Ranking variants of a minibinder against UPF0102 protein DCY06_09230

The target is UPF0102 protein DCY06_09230, from the Bacteroidota/Chlorobiota group.

Target sequence: MKSPVNLKPKCVYKNRLGKSGEIIAMNYLKESGLKFLKANYRFQRAEIDLIFEDVSNKTLIFAEVKTRKNKNFGEPEESVTPFKMENIRKAALGFIFENELYSAHDLRIDIVSILFTDGIPDINHIKNAF

Starting minibinder, the first template: MTEEEKELERRLKPMVKEEMERFQRLMQKRVGPAFNMPPEEMRYVIKHMLRLYGMKNPEQIERVIEELMEELLQ

All structures and effects on binding described here are computed predictions, not measurements.

1. Were the binder to take on the edit tyrosine 44 to leucine, the predicted result would be a loss of binding. In the binder's second helix, Tyr44 lies against target Ile96 and Ser103 and hydrogen bonds to the backbone of Tyr102 and His105. The variant cannot be placed reliably on the target, but leucine plausibly lacks the reach and polar tip this site favors. The template keeps tyrosine.

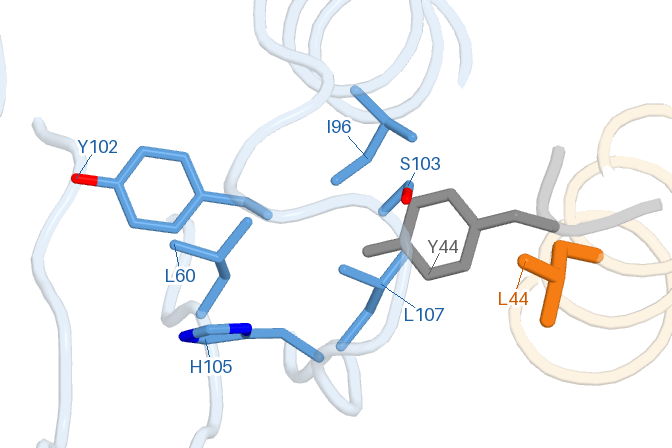
Tyrosine 44 to leucine, with the old side chain in gray, the new one in orange and target residues, including Ile96, Tyr102, Ser103 and His105, in blue. These views use one predicted model apiece and draw its polar contacts as dashes; the text follows the consensus of the predictions, so the two can differ.

2. For phenylalanine 23 to glutamate, predicted binding to the target is much lower. Phe23, in the binder's first helix, rests against the rings of target Phe43 and Phe97. No dependable bound structure emerges for the variant, though a charge would probably be costly to bury between these nonpolar groups. The edit is dropped.

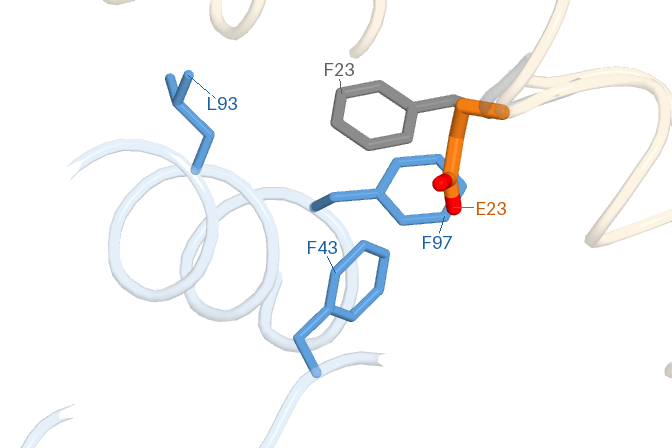
Phenylalanine 23 to glutamate, laid onto the earlier design's pose, with target Phe43, Leu93 and Phe97.

3. Computationally, the binder carrying phenylalanine 23 to tyrosine binds far more favorably than the template. Tyrosine preserves the aromatic ring and meets the same target residues, Phe43 and Phe97. Its added hydroxyl shows no hydrogen bond to the target, so the contacts do not explain the large gain. This variant becomes the template.

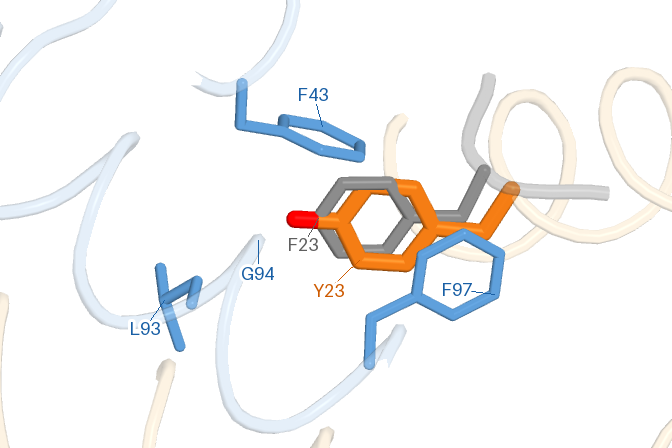
Phenylalanine 23 to tyrosine, with target Phe43, Leu93, Gly94 and Phe97.

4. Note that glutamate 41 to arginine is expected to strengthen the complex greatly. Glu41, in the binder's second helix, holds a negative charge close to that of target Glu100. Arginine forms a salt bridge with Glu100 and adds a hydrogen bond to the backbone of target Phe97, while binder Leu26 also gains contact with Phe97. Turning repulsion into attraction is the likely benefit, and the edit joins the template.

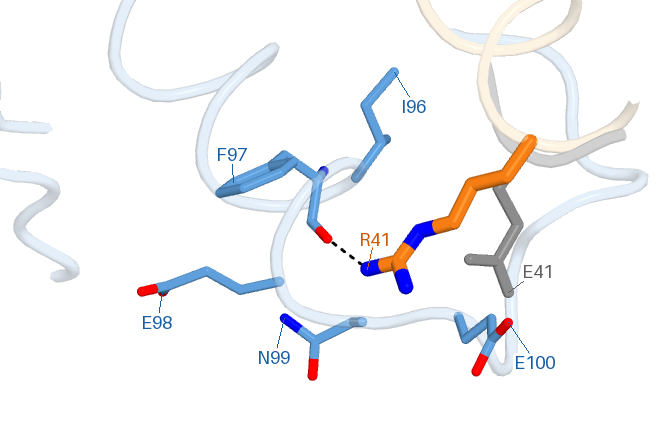
Glutamate 41 to arginine, with the target segment from Ile96 to Glu100.

5. When tyrosine 53 to phenylalanine is introduced into the template, modelled binding is sharply weakened. In the binder's second helix, Tyr53 sits against target Glu86 and Arg89 and hydrogen bonds to Glu86. The variant's placement is uncertain, but since only the hydroxyl is removed, that bond appears to matter. Tyrosine stays.

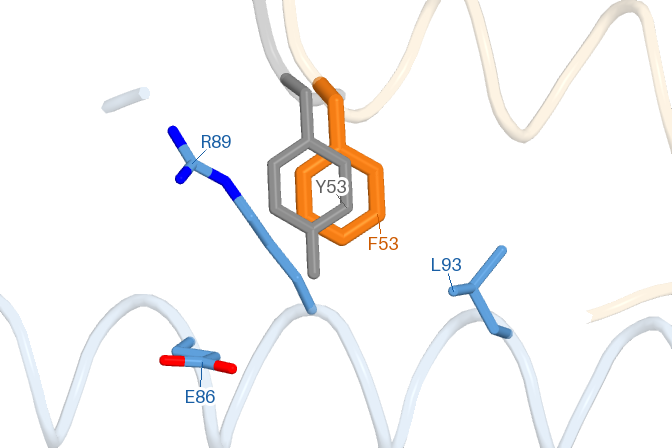
Tyrosine 53 to phenylalanine, with target Glu86, Arg89 and Leu93.

6. Were the binder to take on arginine 30 to methionine, the result would be a large loss of predicted binding. Arg30, in the binder's first helix, forms a salt bridge with target Glu98, whereas the uncharged methionine finds no lasting partner. This variant alone cannot separate the cost of losing the bridge from that of introducing methionine. The template is unchanged.

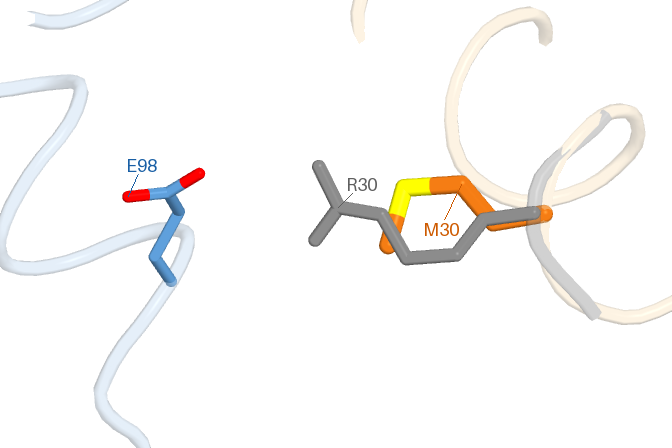
Arginine 30 to methionine, with target Glu98.

7. Computationally, the binder carrying arginine 51 to lysine binds comparably to the template. From this position in the binder's second helix, either side chain forms a salt bridge with target Asp106. Both are long and positively charged, so the exchange alters little of the chemistry. Arginine is retained.

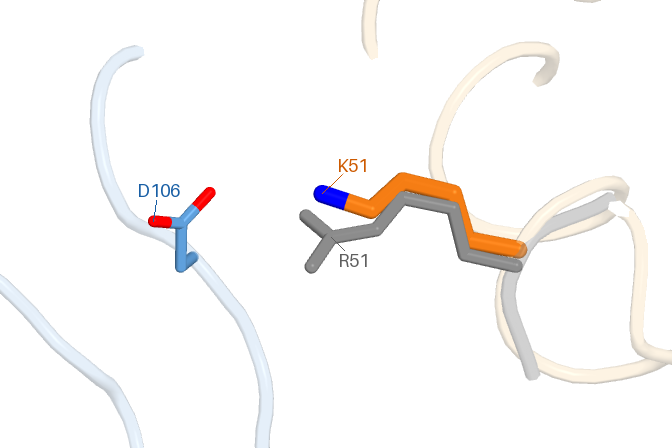
Arginine 51 to lysine, with target Asp106.

8. Leucine 52 to glutamate is expected to weaken the complex severely. Leu52, in the binder's second helix, nestles among target Arg89, Leu93 and Ile109, and its backbone hydrogen bonds to Arg89. The variant has no trustworthy bound arrangement. Despite the nearby arginine, this largely hydrophobic site presumably cannot repay the cost of stripping water from a carboxylate. Leucine stays.

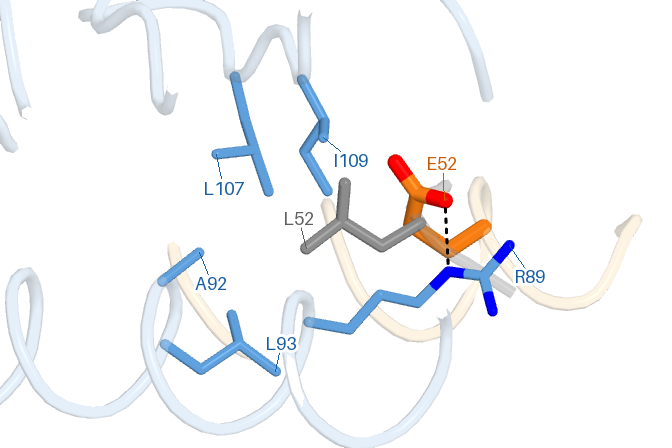
Leucine 52 to glutamate, with target Arg89, Ala92, Leu93, Leu107 and Ile109.

9. When arginine 41 to asparagine is introduced into the template, predicted binding is weakened. Asparagine still touches target Glu100 and hydrogen bonds to it, but the salt bridge and the bond to the backbone of target Phe97 are gone. A short, neutral amide seems only a partial substitute for a long, positive side chain. The template keeps Arg41.

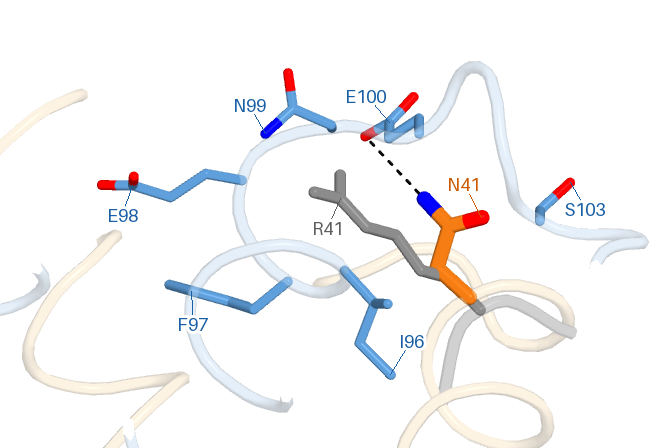
Arginine 41 to asparagine, with target residues including Phe97, Glu100 and Ser103.

10. Were the binder to take on valine 45 to tyrosine, the computed result would be a loss of binding. Val45, in the binder's second helix, only grazes target Leu93 and Ile96. Tyrosine lies against target Ile96 and Phe97 and hydrogen bonds to their backbone, but binder Met37 loses contact with Phe97 and binder His48 with Ile96. The rigid ring may make its own contacts at its neighbors' expense. The edit is set aside.

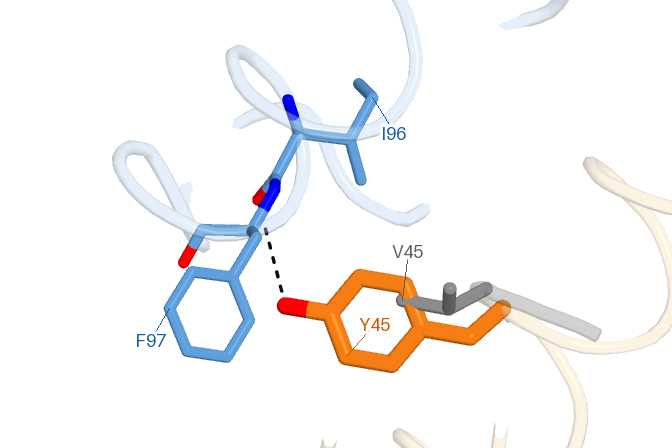
Valine 45 to tyrosine, with target Ile96 and Phe97.

11. For tyrosine 23 to valine, modelled binding is much lower. Tyrosine spans target Phe43 and Phe97, while valine reaches only Phe97. Binder Leu26 and His48 also part from target Phe97 and Ile96, respectively, although binder Tyr44 gains contact with target His105. Hydrophobic character alone appears insufficient here without the breadth of a ring, and Tyr23 remains.

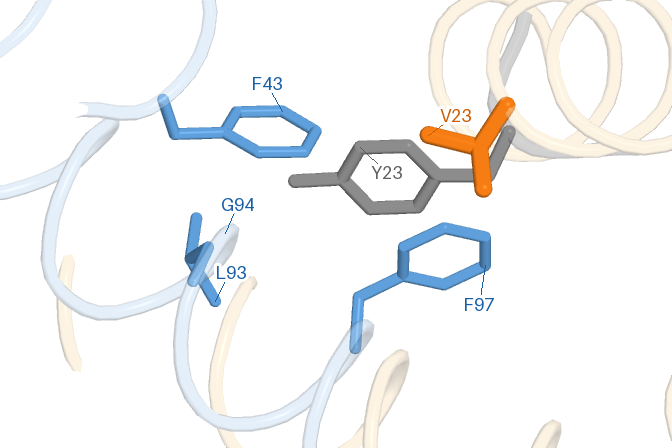
Tyrosine 23 to valine, with target Phe43, Leu93, Gly94 and Phe97.

12. Computationally, the binder carrying tyrosine 44 to lysine binds far less favorably than the template. Lysine still touches target Ser103 but gives up Ile96 and the backbone hydrogen bonds to Tyr102 and His105. Nearby, binder His48 gains a bond to the backbone of Ser103 and loses contact with target Asp106. Together with the leucine variant, this suggests a preference for tyrosine's broad ring and polar tip, so tyrosine is kept.

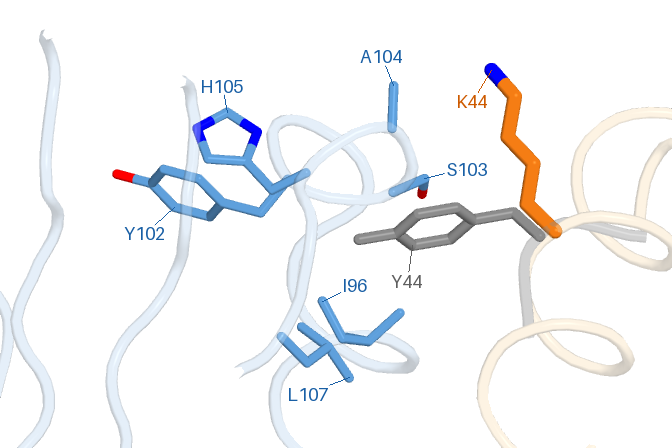
Tyrosine 44 to lysine, with target residues including Ile96, Tyr102, Ser103 and His105.

13. Note that valine 45 to methionine is expected to strengthen the complex. Where valine makes only glancing contact, methionine settles against target Ile96 and Phe97. Its flexible chain probably fits better than tyrosine's ring, since the contacts of binder Met37 and His48 survive. Binder Tyr44 exchanges Ile96 and its backbone hydrogen bonds for contact with target Ala104, so those bonds seem dispensable in this setting. Binder His48 also bonds to the backbone of target Ser103, and binder Leu52 reaches target Leu107. This variant becomes the template.

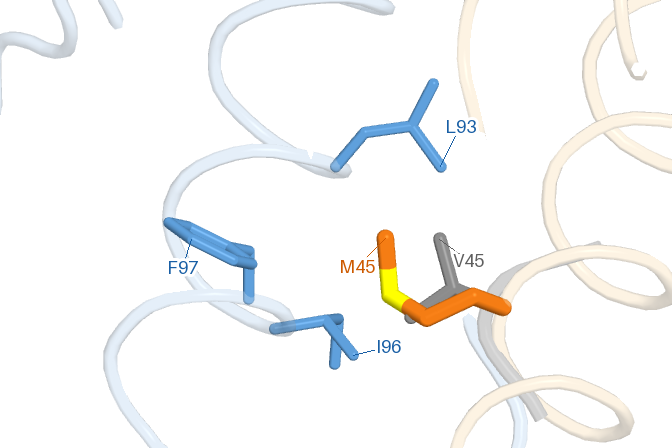
Valine 45 to methionine, with target Leu93, Ile96 and Phe97.

14. When arginine 41 to aspartate is introduced into the template, predicted binding is greatly weakened. A negative charge again faces target Glu100, and both the salt bridge and the bond to the backbone of target Phe97 disappear. Binder Tyr44 returns to its earlier contacts, and binder His48 loses its bond to target Ser103. The variants at position 41 suggest an order of positive over neutral over negative. Arginine stays.

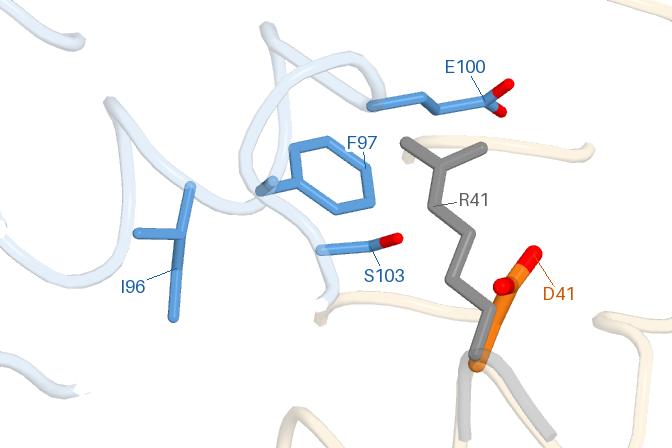
Arginine 41 to aspartate, with target Ile96, Phe97, Glu100 and Ser103.

15. Were the binder to take on leucine 26 to methionine, the result would be essentially no change in predicted binding. Leu26, in the binder's first helix, leans on target Phe97. Methionine keeps that contact and extends to target Phe43, while binder Arg30 comes against Phe97. The added contacts bring no clear advantage, and the template keeps leucine.

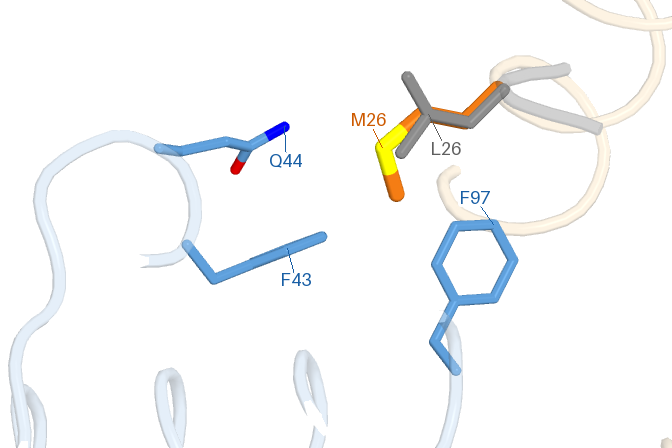
Leucine 26 to methionine, with target Phe43, Gln44 and Phe97.

16. For tyrosine 53 to histidine, computed binding holds steady. Histidine no longer presses against target Glu86, but it retains the hydrogen bond to that residue and the contact with target Arg89. Set beside the phenylalanine variant, this suggests that the position needs a hydrogen bonding group, which either polar ring can supply. Tyrosine is retained.

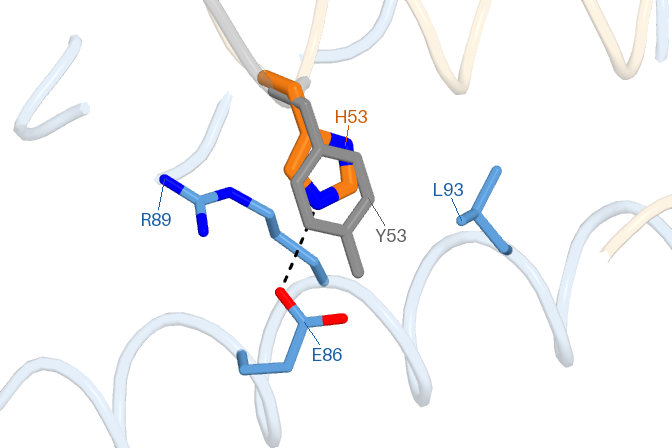
Tyrosine 53 to histidine, with target Glu86, Arg89 and Leu93.

17. Computationally, the binder carrying arginine 51 to methionine binds about as well as the template. The salt bridge with target Asp106 is lost, and methionine makes no persistent contact in its place. The bridge apparently contributes little, as is common when water competes for charged groups. The edit is not carried forward.

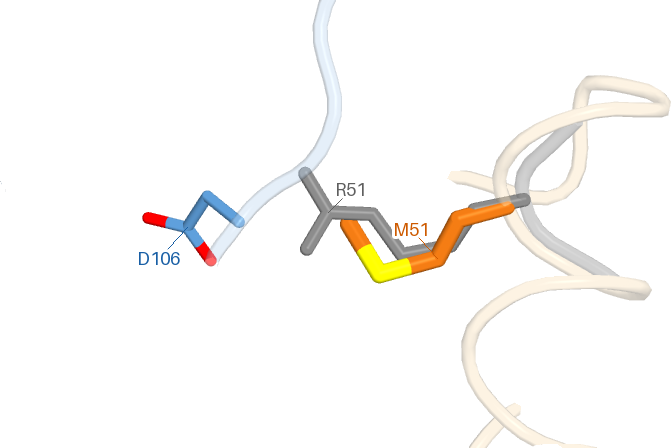
Arginine 51 to methionine, with target Asp106.

18. Valine 16 to alanine is expected to leave the strength of the complex about the same. This position is in the binder's first helix, and neither side chain engages the target consistently, which probably explains why trimming it has so little effect. Valine stays.

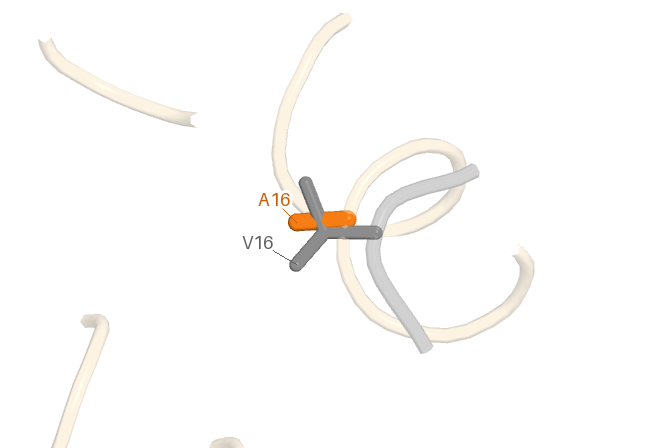
Valine 16 to alanine, with no target residue near enough to be drawn.

19. When arginine 30 to threonine is introduced into the template, predicted binding is left essentially unchanged. Threonine forfeits the salt bridge with target Glu98 and finds no stable replacement, while binder Leu26 gains contact with target Phe43. Methionine removes the same bridge from an earlier template at a heavy cost, so the bridge alone cannot account for both outcomes, and the contacts leave the difference unresolved. The template keeps arginine.

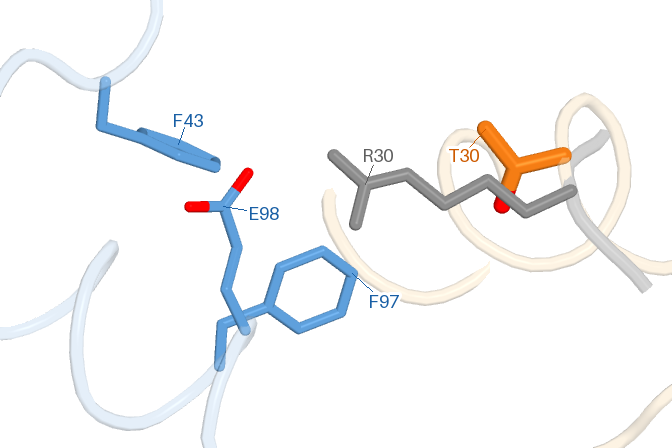
Arginine 30 to threonine, with target Phe43, Phe97 and Glu98.

The best design overall is variant 13, which combines phenylalanine 23 to tyrosine, glutamate 41 to arginine and valine 45 to methionine. It is predicted to bind far better than the starting design, and its interface is modelled with confidence.

Final sequence: MTEEEKELERRLKPMVKEEMERYQRLMQKRVGPAFNMPPERMRYMIKHMLRLYGMKNPEQIERVIEELMEELLQ

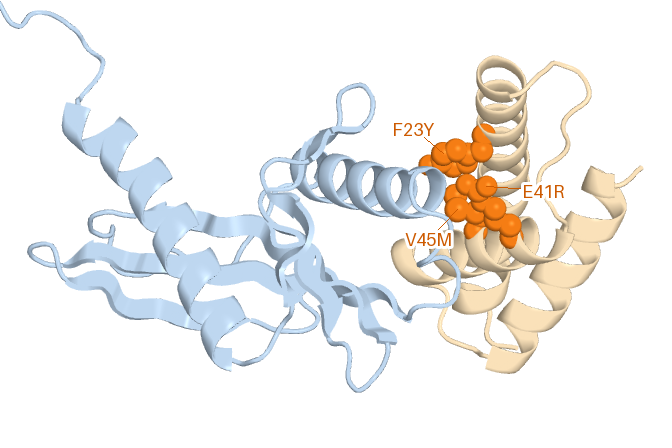
The whole final complex, with the target in pale blue, the binder in pale orange and the changed side chains, Tyr23, Arg41 and Met45, as orange spheres.

The predictions favor a binder that covers the target's hydrophobic surface at Phe43, Leu93, Ile96 and Phe97. Binder position 23 does best with an aromatic ring, especially tyrosine, position 45 with a flexible methionine, and position 52 with leucine. Around these, the favored choices are arginine at 41 facing target Glu100, tyrosine at 44 against the target loop around Ser103, and tyrosine or histidine at 53 to hydrogen bond with target Glu86. Binder positions 16, 26 and 51 tolerate the edits tried, while position 30 accepts threonine in one template but not methionine in another.

The predictions disfavor negative charge at binder positions 23, 41 and 52, a small side chain at 23, leucine or lysine at 44, a bulky ring at 45, and a ring without a hydrogen bonding group at 53.